The target is small ubiquitin-like modifier 1.

Target sequence: MSETPADNHNGEQEQQQENKDQDQPQSLQLKVKNAEGKEVMFKLKRGTPLRKLMDAYCTREGLPSDGVRFLYDGERINRDSTPQELDMQDQDEIDALVEQTGGCGLF

Starting nanobody, numbered sequentially rather than by an antibody scheme: QLQLVESGGGLVQAGGSMRLSCAASGSLRNRYVGWHRQAPGKQRELVAAIEGGKTSYDDSVKGRFTISRDNTKNTVYLQMNSLKVEDTAVYYCARRSFTIPGAFYWGQGTQVTVSS

This is the structural model for those sequences.
Amino acid sequence: MSETPADNHNGEQEQQQENKDQDQPQSLQLKVKNAEGKEVMFKLKRGTPLRKLMDAYCTREGLPSDGVRFLYDGERINRDSTPQELDMQDQDEIDALVEQTGGCGLF
Amino acid sequence: QLQLVESGGGLVQAGGSMRLSCAASGSLRNRYVGWHRQAPGKQRELVAAIEGGKTSYDDSVKGRFTISRDNTKNTVYLQMNSLKVEDTAVYYCARRSFTIPGAFYWGQGTQVTVSS
């Protein structure tokens, strides 16, 4: 548990940075970014399996659902993982990498 | 997917200095990253670690080694000063997995040899 540095006014209430963590919301926004730098934003609940984001992305981009690898901080994320389980934060980025083996010829 | 590549190792005279680099293909942000070493005939041991803004060191290197992170280059460094022959080892960079409990992603290692 780290504290905000700086303020010498601790111990009672402050308005403050972590206090707007009322926004520890059930929902967050995640950016899906492809190799060309195109970003698509998705809003979902922290308890929602990421397959919903993955499937929506593939549908939106005209890609087969098994033709894209999704990475978060360099690790491939499972379809059943949730933002809560992976400790994702609002505005975090997911990399979408198109698989070369089967899907490329049709797009 | 995540790949870690160590560099900067080599031969150095005792008392000298050397800086190792660990470059990553994925974000290292606030993730736990550790430098480990394995000397011939010994078990791999943690030397230094950084997680968020916090650092920790094995007693044998405290005061001589410094771990640091440059998020803009997605790289973690190990600055090694006042090197001793006992520091001779293969040095490995490791990042803790957040999807597989207890697992780490490891680099291939870089040899550090300290000659007397």
């Amino acid at each position: 548990m780290s504290e905000t540095p700086a303020d010498n006014h601790n111990g009672e209430q402050e308005q403050q940075q972590e206090n707007k963590d009322q926004d520890q919301p059930q929902s967050l926004q995640l950016k899906v970014k492809n190799a060309e730098g195109k970003e698509v934003m998705f809003k979902l609940k922290r308890g929602t399996p990421l397959r919903k984001l993955m499937d929506a992305y593939c549908t939106r981009e005209g890609l087969p659902s098994d033709g894209v690898r999704f990475l978060y901080d360099g690790e491939r994320i499972n379809r059943d993982s949730t933002p809560q389980e992976l400790d994702m934060q609002d505005q975090d980025e997911i990399d979408a990498l198109v698989e070369q083996t089967g899907g490329c010829g049709l797009f | 997917q995540l790949q870690l590549v160590e560099s900067g190792g080599g031969l150095v005279q005792a008392g000298g200095s050397m800086r190792l680099s660990c470059a990553a293909s994925g974000s290292l942000r606030n993730r736990y990253v550790g430098w480990h070493r394995q000397a011939p005939g010994k078990q791999r041991e943690l030397v230094a670690a950084i997680e968020g803004g916090k650092t920790s060191y094995d007693d044998s290197v405290k005061g001589r080694f410094t771990i640091s992170r440059d998020n803009t280059k997605n790289t973690v460094y190990l600055q090694m000063n006042s090197l001793k022959v006992e520091d001779t080892a293969v040095y490995y960079c490791a990042r803790r997995s957040f999807t597989i409990p207890g697992a780490f992603y490891w680099g291939q290692g870089t040899q550090v040899t300290v000659s007397s």

All structures and binding effects described here are computed predictions, not laboratory measurements.

The first mutant changes nanobody Thr99 to Ser and Tyr105 to Phe, both in CDR3. Both original residues rest against target Glu75, and Thr99 also hydrogen-bonds to it through backbone and side chain. The mutant ranks higher than the starting design and becomes the parent. Ser99 keeps both hydrogen bonds without the packing, while Phe105 still lies against Glu75. Minor packing changes occur elsewhere, and this comparison cannot credit either mutation alone.

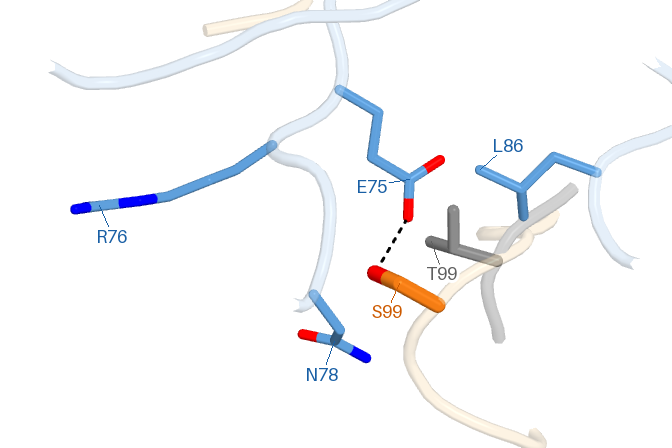
Thr99 to Ser, with the old side chain gray, the new one orange, and target Glu75, Arg76, Asn78 and Leu86 blue. The close-ups each come from a single predicted structure, whose polar contacts are dashed; the description keeps to bonds found in a majority of the models.

Ile100 to Trp replaces a CDR3 residue that only grazes target Glu75. The mutation is predicted to strengthen binding and is carried forward. Trp100 makes just as little contact, but neighboring Ser99 gains a hydrogen bond to the backbone of target Arg76, so the larger ring may act indirectly through the shape of the loop.

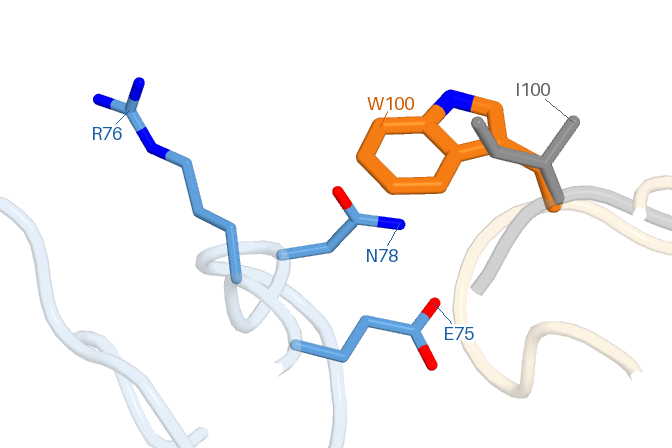
Ile100 to Trp, with target Glu75, Arg76 and Asn78.

The next mutant combines Phe98 to Tyr with Ser99 to Tyr. In CDR3, Phe98 nestles against target Tyr72, Glu75 and Leu86 and bonds to Glu75 through its backbone, while Ser99 hydrogen-bonds to target Glu75, Arg76 and Asn78. The mutant ranks far lower than the parent. It cannot be placed reliably on the target, so its contacts are unknown, although added bulk at either position could crowd the interface.

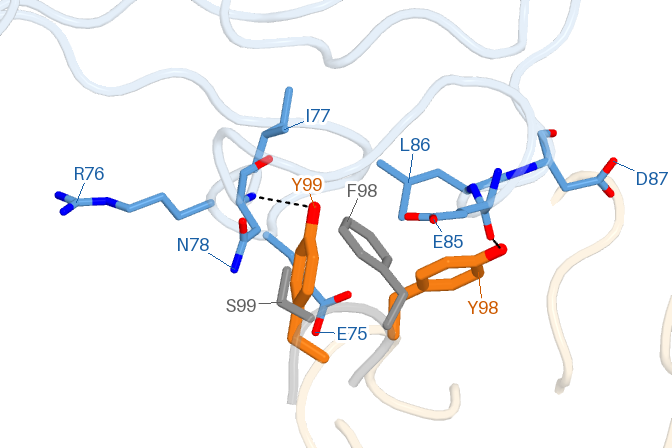
Phe98 to Tyr and Ser99 to Tyr, with target Glu75, Arg76, Asn78 and Leu86 among the residues drawn.

Phe98 to Met alone exchanges the ring touching target Tyr72, Glu75 and Leu86 for a flexible chain. This is predicted to weaken binding greatly, and the parent stays. No dependable binding geometry emerges, but the result suggests that the ring's flat, rigid shape matters in addition to its hydrophobicity.

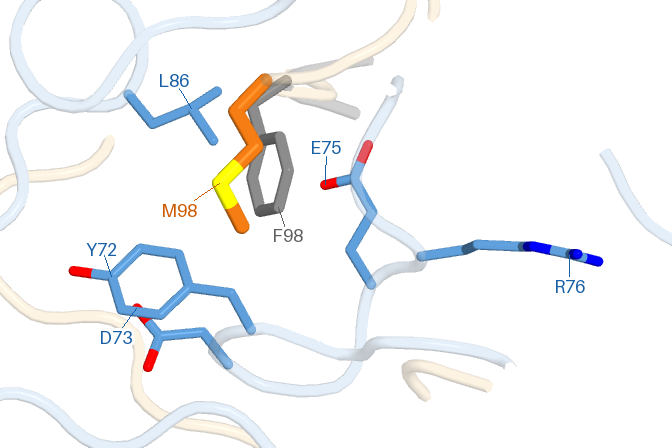
Phe98 to Met, with target Tyr72, Asp73, Glu75, Arg76 and Leu86.

Arg95 to Tyr alters a CDR3 residue that forms a salt bridge with target Glu75 and a hydrogen bond to the backbone of target Asp73. The mutant ranks far lower and is dropped. Its placement is uncertain, and a likely cause is that neutral tyrosine cannot supply the charge pairing.

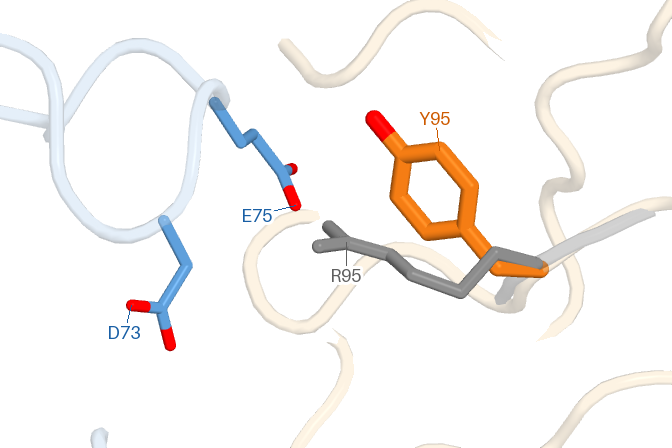
Arg95 to Tyr, overlaid on the parent's pose, with target Asp73 and Glu75.

Ser99 to Leu replaces the small polar residue bonded to target Glu75, Arg76 and Asn78. Predicted binding weakens sharply, so serine is retained. The model offers no trustworthy contacts, but a bulky, nonpolar side chain plausibly fits poorly where the loop runs so close to the target.

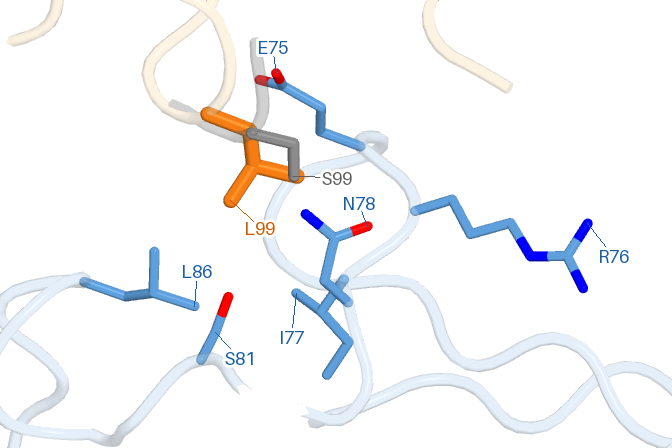
Ser99 to Leu, with target Glu75, Arg76, Ile77, Asn78, Ser81 and Leu86.

Arg95 to Asn and Ser97 to Lys together change two CDR3 partners of target Glu75, which receives a salt bridge from the arginine and a hydrogen bond from the serine. This mutant ranks far lower than the parent and has no well-defined pose. A positive charge at position 97 apparently cannot make up for what is removed, though either mutation could be responsible.

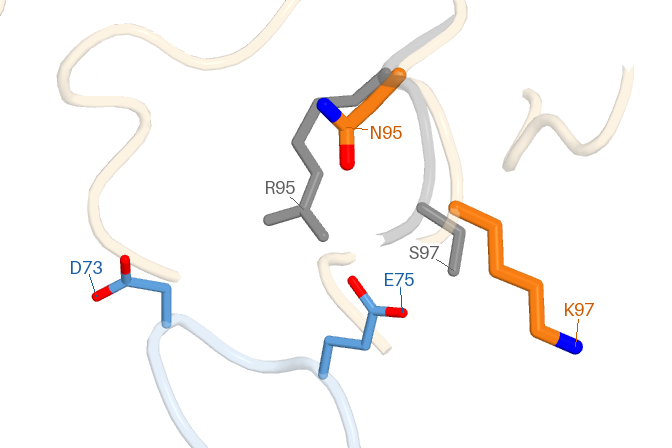
Arg95 to Asn and Ser97 to Lys, overlaid on the parent's pose, with target Asp73 and Glu75.

Phe98 to Arg is paired with Ser99 to Thr, changing both the ring beside target Tyr72 and Leu86 and the serine bonded to target Glu75, Arg76 and Asn78. The pair is predicted to weaken binding severely and is not kept. The modelled complex is too uncertain to show which mutation does the damage.

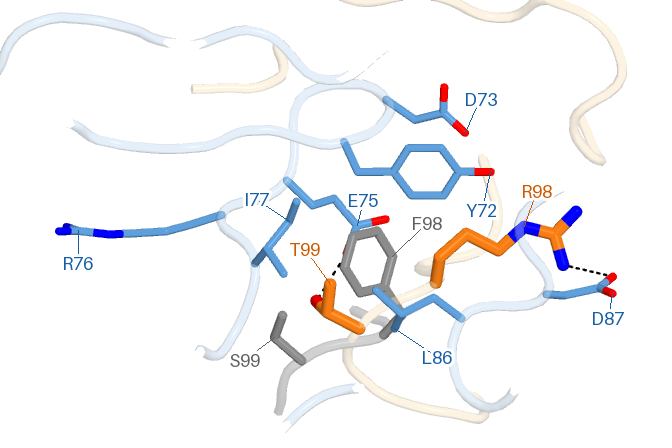
Phe98 to Arg and Ser99 to Thr, with target residues including Tyr72, Glu75, Arg76 and Leu86.

Phe98 to Arg by itself removes the same ring from target Tyr72, Glu75 and Leu86 but leaves nanobody Ser99 intact. It too ranks far lower, again without a reliable placement. Arginine is therefore enough to cause a large loss, probably because a charged group is a poor substitute in this hydrophobic contact.

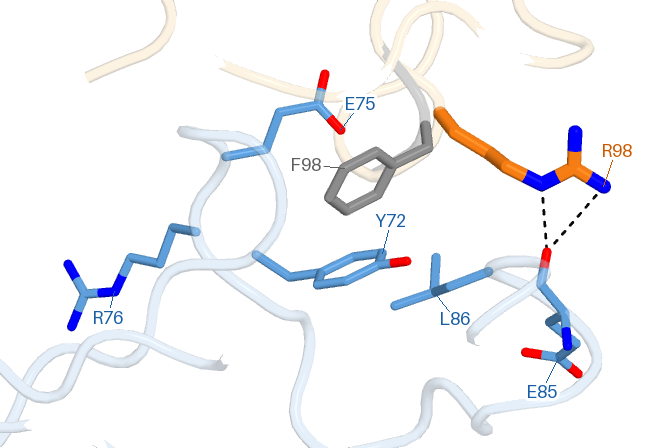
Phe98 to Arg, with target Tyr72, Glu75, Arg76, Glu85 and Leu86.

Ser99 to Thr alone restores the starting residue at the position bonded to target Glu75, Arg76 and Asn78. The mutant ranks lower, and the parent stands. The nanobody shifts, and Thr99 presses against Glu75 and hydrogen-bonds to it but loses the links to Arg76 and Asn78. Its extra methyl group may keep the loop from seating as closely.

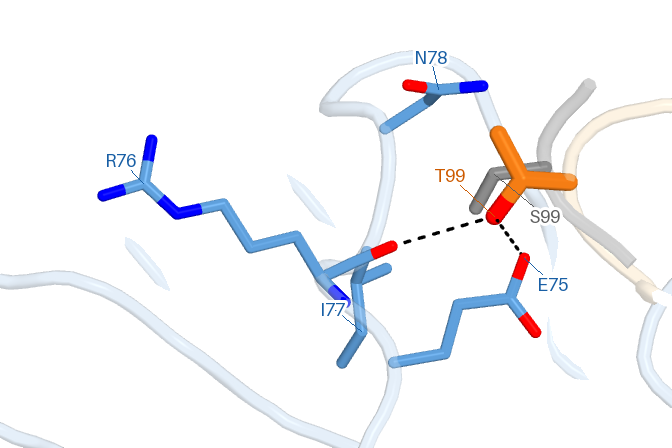
Ser99 to Thr, with target Glu75, Arg76, Ile77 and Asn78.

In CDR1, Arg29 to Lys changes a residue that forms salt bridges with target Asp73 and Asp92, hydrogen-bonds to target Tyr72, and lies against Tyr72 and Asp73. The mutation is predicted to weaken binding and is discarded. Lys29 holds no persistent contact despite having the same charge, which suggests that arginine's reach and broad guanidinium group are needed to engage several partners at once.

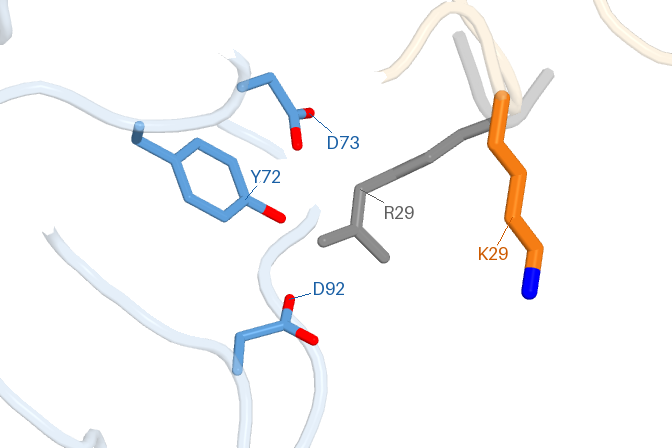
Arg29 to Lys, with target Tyr72, Asp73 and Asp92.

Ser27 to Arg, also in CDR1, enlarges a residue resting on target Asp73. The mutant ranks far higher and becomes the parent. Arg27 still touches Asp73 and nanobody Arg31 now packs against it too, while nanobody Arg95 loses its bond to the Asp73 backbone. No new salt bridge appears, and these small changes do not explain so large a gain. Extra positive charge near an acidic patch may contribute.

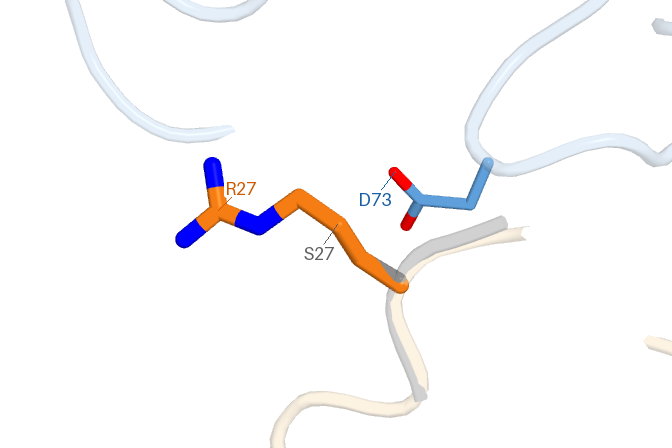
Ser27 to Arg, with target Asp73.

On the Arg27 parent, Phe98 to Met again replaces the ring that meets target Tyr72, Glu75 and Leu86. The mutant ranks lower and is set aside. This time methionine is modelled touching all three and keeping the backbone bond to Glu75. With the same partners engaged, the loss may reflect a less snug fit than the ring provides.

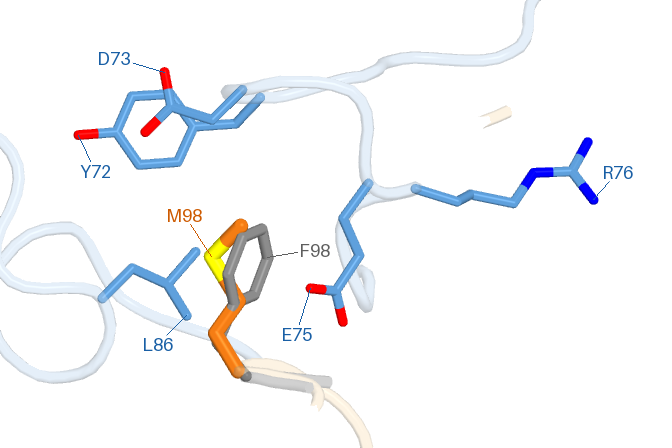
Phe98 to Met, with target Tyr72, Asp73, Glu75, Arg76 and Leu86.

Arg27 to Tyr and Arg29 to Glu replace two arginines in contact with target Asp73, the second of which also engages target Tyr72 and Asp92. Binding is predicted to weaken greatly, so both arginines stay. No credible pose is found. Repulsion between Glu29 and the target aspartates is plausible, but cannot be separated from the loss of Arg27.

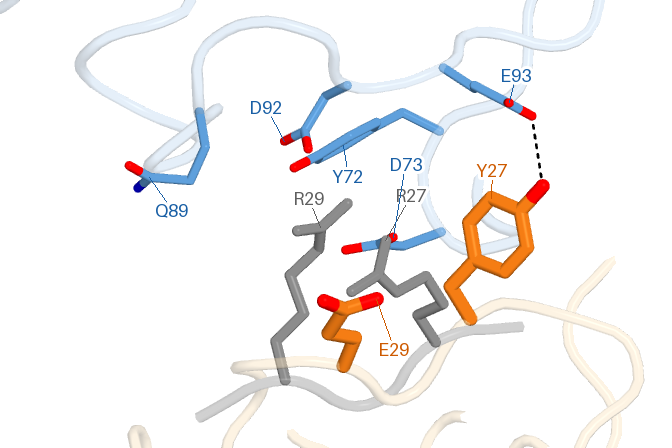
Arg27 to Tyr and Arg29 to Glu, with target Tyr72, Asp73, Gln89, Asp92 and Glu93.

Ser99 to Thr is repeated on the Arg27 parent, where the serine bonds through its backbone to target Glu75 and Asn78 and through its hydroxyl to the Arg76 backbone. The mutant ranks lower and is not adopted. The pose moves, and Thr99 adds packing and a side-chain bond to Glu75 and keeps the Arg76 link, but loses Asn78. That loss is common to both single threonine mutants, suggesting that loop position matters more than added contact with Glu75.

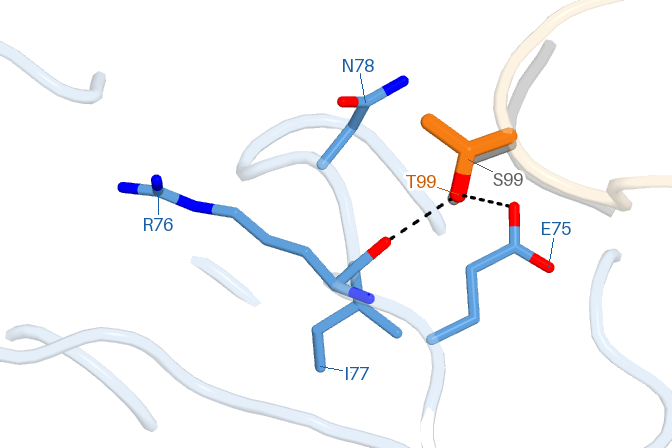
Ser99 to Thr, with target Glu75, Arg76, Ile77 and Asn78.

Phe98 to Arg on the same parent puts a charge in place of the ring against target Tyr72, Glu75 and Leu86. It ranks far lower. In a shifted pose, Arg98 keeps the backbone bond to Glu75 and forms a salt bridge with target Asp87, while nanobody Trp100 reaches target Asn78. These gains apparently fail to offset the loss of the ring's contacts, of nanobody Arg29's packing against Tyr72, and of Ser99's bond to Asn78.

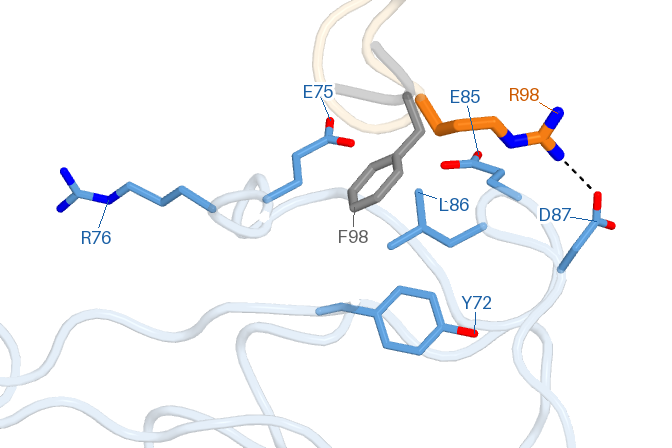
Phe98 to Arg, with target Tyr72, Glu75, Arg76, Glu85, Leu86 and Asp87.

The best design carries Ser27 to Arg, Thr99 to Ser, Ile100 to Trp and Tyr105 to Phe. It ranks far higher than the starting nanobody, and its interface is predicted with moderate confidence.

Final sequence: QLQLVESGGGLVQAGGSMRLSCAASGRLRNRYVGWHRQAPGKQRELVAAIEGGKTSYDDSVKGRFTISRDNTKNTVYLQMNSLKVEDTAVYYCARRSFSWPGAFFWGQGTQVTVSS

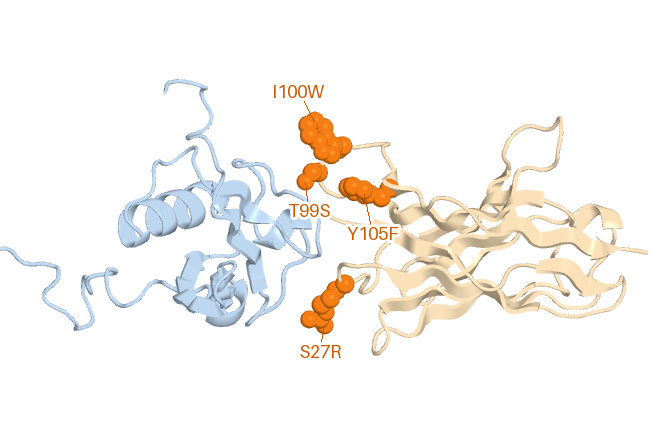
The final complex, with the target pale blue, the nanobody pale orange, and side chains that differ from the start as orange spheres.

The predictions favor a binder that meets the target's acidic loop residues Asp73, Glu75 and Asp92 with arginines. In CDR1, Arg27, Arg29 and Arg31 gather around Asp73, and Arg29 also reaches target Tyr72 and Asp92. In CDR3, Arg95, Ser97 and Phe105 surround Glu75, while framework Leu2 adds a backbone hydrogen bond to target Gly74. Binder position 98 does best with phenylalanine against target Tyr72 and Leu86, and position 99 with a small serine that preserves the bonds to target Arg76 and Asn78. Tryptophan is preferred to isoleucine at position 100 despite little direct contact. The predictions disfavor lysine at 29, tyrosine at 95, methionine or arginine at 98, and side chains larger than serine at 99, as well as the paired mutations that remove interface arginines.